A tryptophan stands out in this binding site, offering a broad aromatic face and a hydrogen-bond donor from one of the target's helices. The target is an AraC effector-binding domain-containing protein from Paenibacillus, and the binder is an 83-residue, three-helix minibinder.

Target sequence: MNTVATTTIIDLPAFVVHGMGTRTTNVDELGMANARLPQLWASYLHDKAQHPSASSQHAPTYALYTDYESDANGAYTVVIGQQADDHLEQPITRQRQLEITVPASRYMVFTTSKGPVFETVAQTWGTIWNYFEHASEVRTYTGDFEVYESTANPEQAEVKIYIAIQS

Starting binder: SSRLLLARMAQILGFLILAEADDLTSDETEEVVDLFQRLWQEAAEELAEADDEDEDEAMERALRRIRREILSEIREILERKRQ

All structures here, and every gain, loss or tie, are computed rather than measured. Each variant makes substitutions in the reference, meaning the best binder design so far.

## Variant 1

Q: How does the starting binder respond to Phe15→Ile + Met59→Gln + Ile66→Pro?

A: It is predicted to bind far worse. Phe15 originally rests against target Trp41, Val117 and Tyr148, Met59 meets target Leu30 and Met32, and Ile66 only grazes Met32. The variant cannot be placed reliably, so its contacts are unknown. Proline may disrupt the binder's third helix, but no single substitution can be blamed.

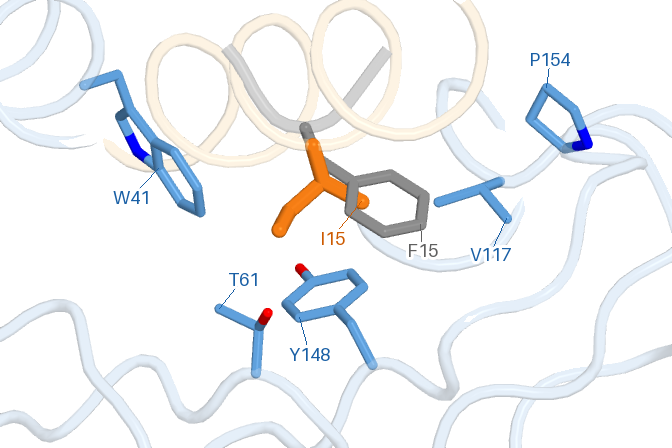
Phe15→Ile, with the old side chain gray, the new one orange, and target residues including Trp41 and Tyr148 blue. The close-ups each come from a single predicted structure, whose polar contacts are dashed; a bond that most other predictions lack is treated as absent in the text.

## Variant 2

Q: What does Gln11→His do in the first helix?

A: It is predicted to boost binding, and this variant becomes the reference. Glutamine touches target Leu37 and hydrogen-bonds to Tyr65 and, through backbone, to Trp41. Histidine keeps these partners, bonds to Trp41 through its side chain and reaches target Ala63. Binder Arg8 also gains hydrogen bonds to target Asn26 and Tyr65. A polar ring probably suits this pocket by combining packing with hydrogen bonding.

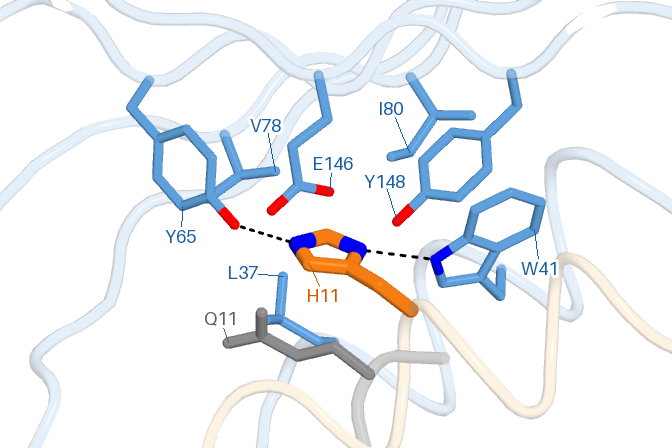
Gln11→His among target Leu37, Trp41, Tyr65 and Glu146.

## Variant 3

Q: What follows from His11→Met + Asp22→Asn + Val33→Leu?

A: The result is a much poorer predicted binder. In the reference, Asp22 brushes target Gln57 and Val33 lies against target Ala42, Leu45 and His46. Methionine cannot reproduce the hydrogen bonds of His11, a plausible cost, but without a dependable model of the complex the cause stays open.

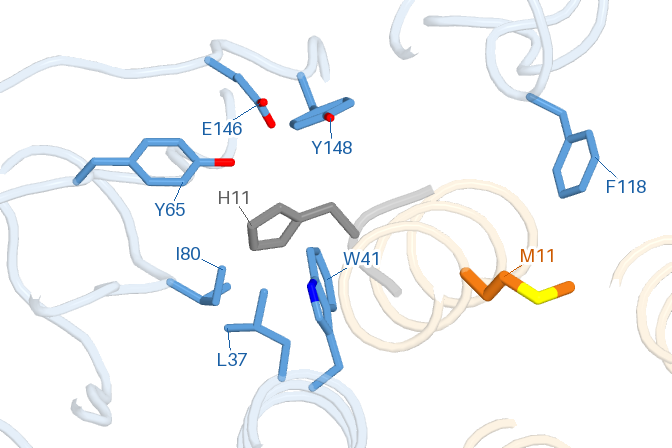
His11→Met overlaid on the earlier pose, near target Trp41 and Tyr65.

## Variant 4

Q: How does a negative charge fare, in Leu18→Glu?

A: It is predicted to diminish binding. Leucine sits among target Trp41, Leu45, Lys48 and Thr61. Glutamate keeps those neighbours, forming a salt bridge with Lys48 and a hydrogen bond to Thr61. These bonds may not repay the cost of stripping water from a charge beside such oily side chains.

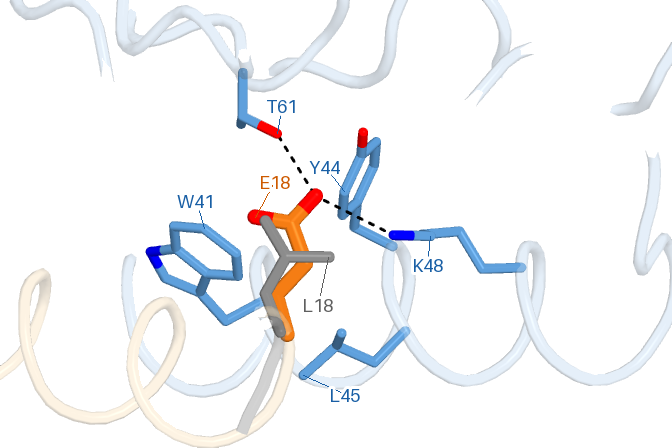
Leu18→Glu beside target Trp41, Leu45, Lys48 and Thr61.

## Variant 5

Q: What happens with Trp40→Leu in the second helix?

A: The substitution is predicted to be severely damaging. Tryptophan covers target Met32, Ala35 and Pro38 and hydrogen-bonds to the Met32 backbone. Leucine makes no lasting contact, presumably lacking both the reach and the donor needed to hold this stretch of the target.

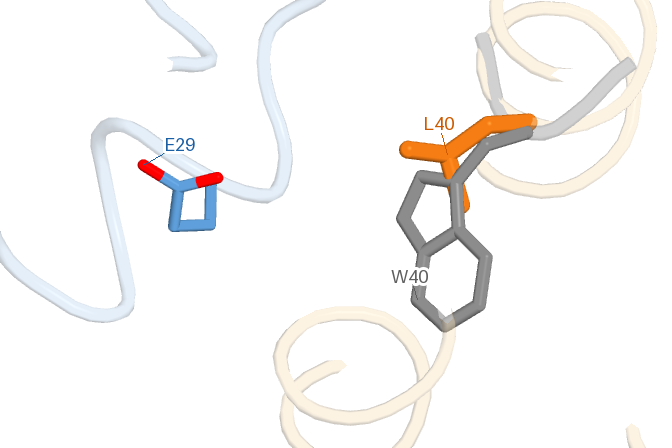
Trp40→Leu with target Glu29, the old binder overlaid on the new pose.

## Variant 6

Q: Where does Leu5→Met + His11→Ile + Val33→Tyr lead?

A: This variant is predicted to bind far worse. Position 5 keeps target Ala122 but loses Trp125, Gly126 and Trp129. Ile11 still fills its pocket, though without side-chain hydrogen bonds to target Trp41 and Tyr65. Tyr33 retains target Ala42 while giving up Leu45 and His46. Any of these losses could contribute.

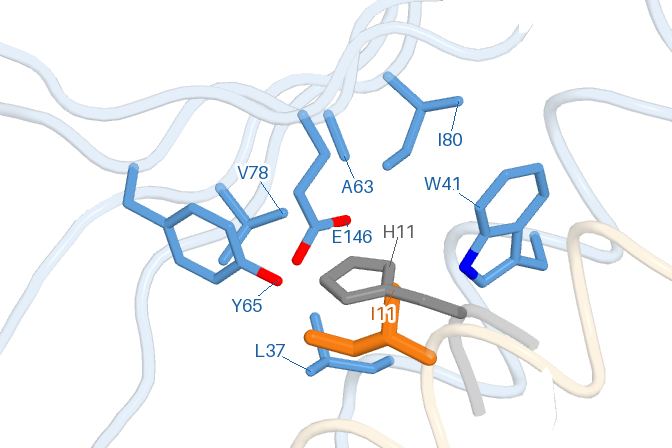
His11→Ile among target Leu37, Trp41 and Tyr65.

## Variant 7

Q: What is the effect of Arg64→Trp in the third helix?

A: It is predicted to be tolerated, with little change, so the reference stays. Arginine leans on target Phe118 and forms a salt bridge with Glu119, whereas tryptophan simply lies against both. Its broad surface may make up for the lost charge pair.

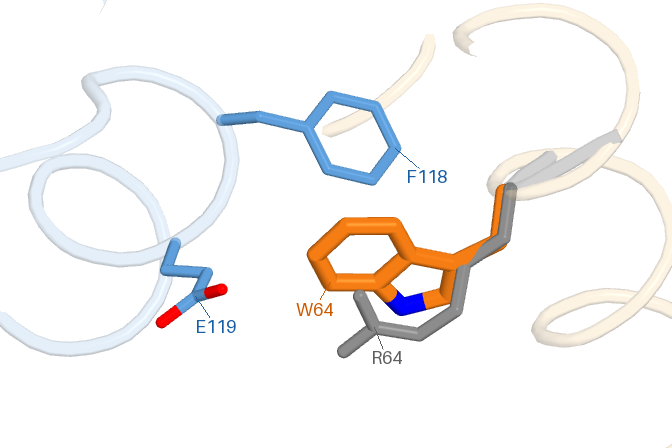
Arg64→Trp next to target Phe118 and Glu119.

## Variant 8

Q: And tryptophan in the first helix, as Leu13→Trp?

A: This is predicted to diminish binding sharply. Leucine touches target Phe118, but tryptophan finds no stable partner, and binder Arg8 loses its bond to target Asn26. The larger ring may fit badly and shift the binder, at a cost that new polar contacts elsewhere do not cover.

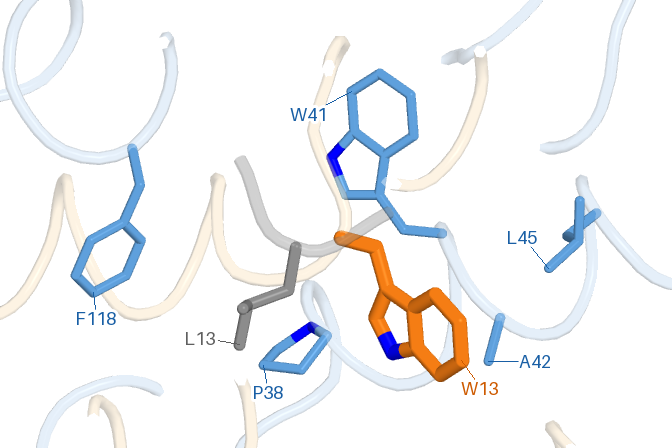
Leu13→Trp with target Pro38, Trp41, Leu45 and Phe118.

## Variant 9

Q: What comes of removing a charge with Arg8→Leu?

A: A far poorer predicted binder results. Arginine lies along target Trp125 and Trp129 while hydrogen-bonding to Asn26 and Tyr65. Leucine still meets the tryptophans and adds target Ala122, but cannot form those bonds. Arginine's length and positive charge, which aromatic faces attract, may matter too.

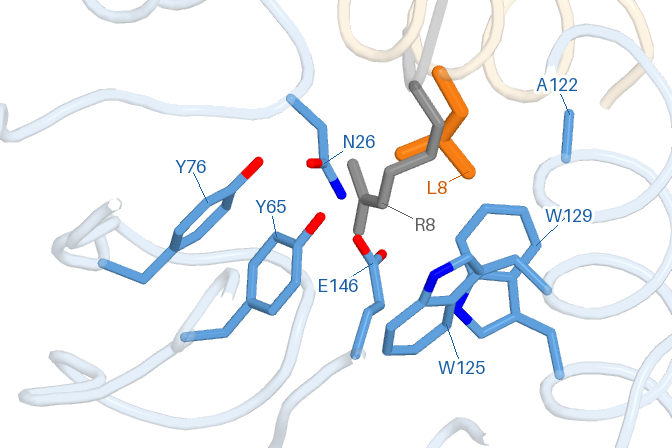
Arg8→Leu near target Asn26, Tyr65, Trp125 and Trp129.

## Variant 10

Q: How does Ile12→Val + Phe15→Tyr + Arg64→Tyr compare?

A: The combination is predicted to be advantageous, and all three join His11 in the new reference. Val12 preserves isoleucine's contacts with target Val117, Phe118 and Val121. Tyr15 keeps target Val117 and Tyr148, exchanging Pro154 for Trp41. Tyr64 stays on target Phe118 and replaces the Glu119 salt bridge with packing and a hydrogen bond.

Improved aromatic fit is a possible reason, though no substitution earns the credit alone. Binder Arg8 loses its bonds to target Asn26 and Tyr65 here, suggesting that its value goes beyond them.

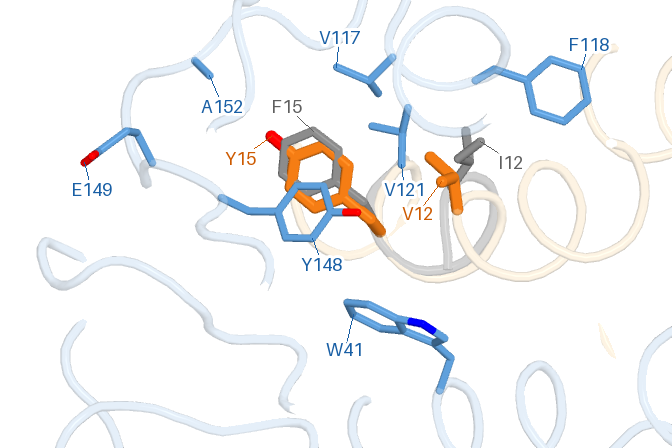
Phe15→Tyr + Ile12→Val beside target Trp41, Val117, Phe118 and Tyr148.

## Variant 11

Q: What does a different ring do, in Trp40→Tyr?

A: The variant is predicted to bind much worse. Tyrosine still contacts target Met32 and Pro38, but the hydrogen bond to the Met32 backbone disappears. Leucine loses this bond too, which suggests that the shape of the indole and the placement of its NH matter more than contact alone.

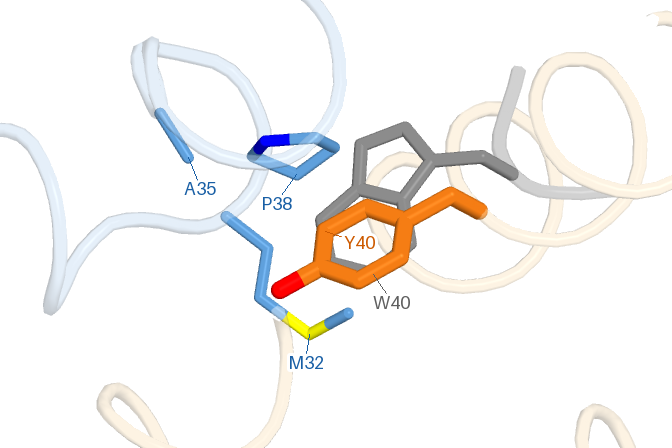
Trp40→Tyr with target Met32, Ala35 and Pro38.

## Variant 12

Q: What is the net effect of Tyr15→Phe + Leu18→Glu + Leu47→Glu?

A: Predicted binding is about the same, and the reference is kept. Phe15 holds tyrosine's partners and adds target Pro154. Glu18 again bonds with target Lys48 and Thr61. Where Leu47 only touches target Met32, Glu47 also bonds to its backbone and reaches Gly31. Since Leu18→Glu alone is unfavorable in the earlier reference, its companions may be compensating.

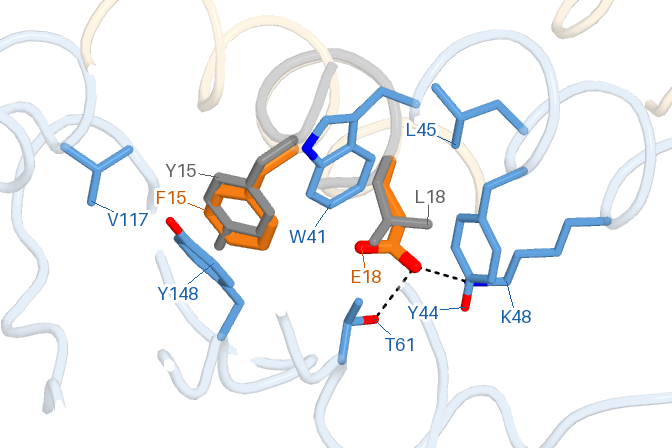
Leu18→Glu + Tyr15→Phe near target Trp41, Lys48, Thr61 and Tyr148.

## Variant 13

Q: How does an added hydroxyl fare, in Ala19→Ser?

A: It is predicted to be neutral and is not carried forward. Both small side chains rest on target Pro154, and the hydroxyl finds no hydrogen-bond partner on the target, which may be why little changes.

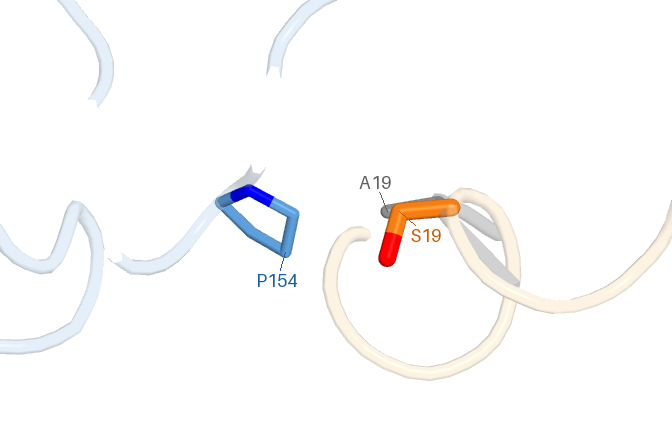
Ala19→Ser against target Pro154.

## Variant 14

Q: What does Arg67→Gly bring?

A: It makes a poorer predicted binder. Arginine lies against target Phe118 and forms a salt bridge with Glu155, while glycine has no side chain to do either. Glycine's flexibility may also loosen the binder's third helix.

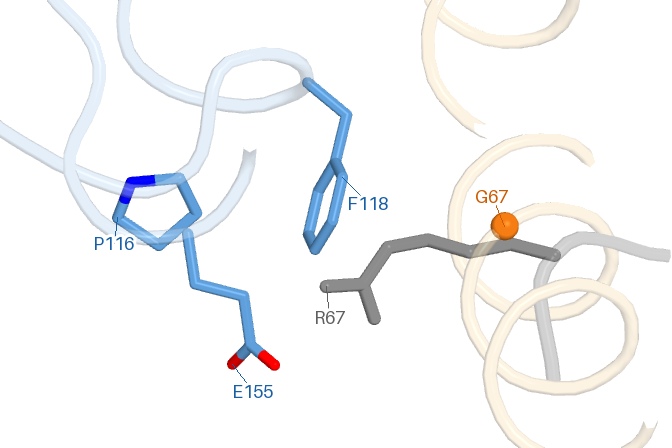
Arg67→Gly with target Pro116, Phe118 and Glu155.

## Variant 15

Q: How does Ala44→Lys turn out?

A: It is predicted to be highly damaging. Alanine tucks against target Met32. Lysine instead touches target Leu30 and bonds to the backbone of Gly31 and Ala33, while binder Ser26, Val33 and Gln37 lose interactions with target Ala49 or His46. The long side chain probably displaces the binder's second helix.

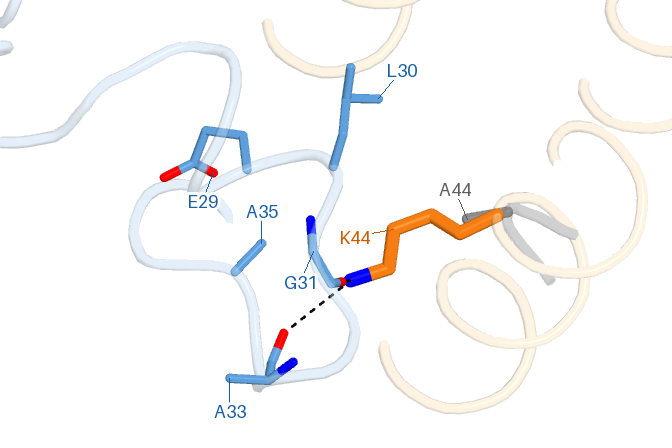
Ala44→Lys near target Leu30, Gly31 and Ala33, the old binder overlaid on the new pose.

## What this target wants

The best design is variant 10, carrying Gln11→His + Ile12→Val + Phe15→Tyr + Arg64→Tyr. It is predicted to bind far better than the start, and its interface is modelled with confidence.

Final binder: SSRLLLARMAHVLGYLILAEADDLTSDETEEVVDLFQRLWQEAAEELAEADDEDEDEAMERALYRIRREILSEIREILERKRQ

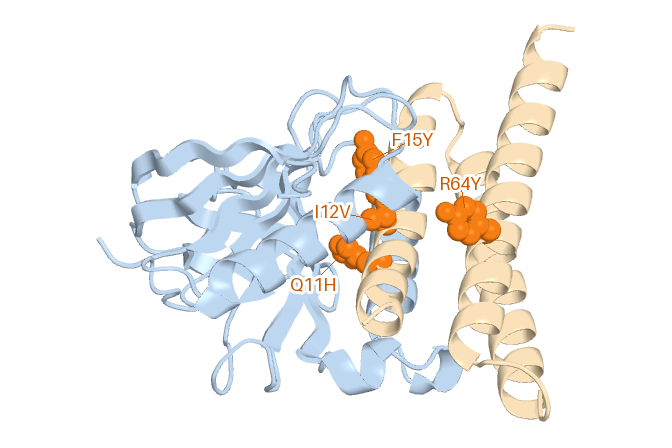
The final complex, with the target pale blue, the binder pale orange and side chains that differ from the start as orange spheres.

On the binder's first helix, the predictions favor histidine at 11, which in the final model hydrogen-bonds to target Trp41, Tyr65 and Glu146, and arginine at 8 against target Trp125 and Trp129. Around these they favor hydrophobic packing: valine or isoleucine at 12, leucine at 13 and 18, and tyrosine or phenylalanine at 15.

On the second helix, they favor tryptophan at 40, bonded to the backbone of target Met32, with a small alanine nearby at 44. On the third, binder Tyr64 and Arg67 cover target Phe118 while engaging target Glu119 and Glu155 respectively, and position 64 also accepts arginine or tryptophan.

The predictions argue against extra bulk at binder positions 13 and 44, glutamate introduced alone at 18, and giving up Arg8, Trp40 or Arg67. They give little reward to a new hydrogen bond or salt bridge that comes at the expense of the surrounding fit.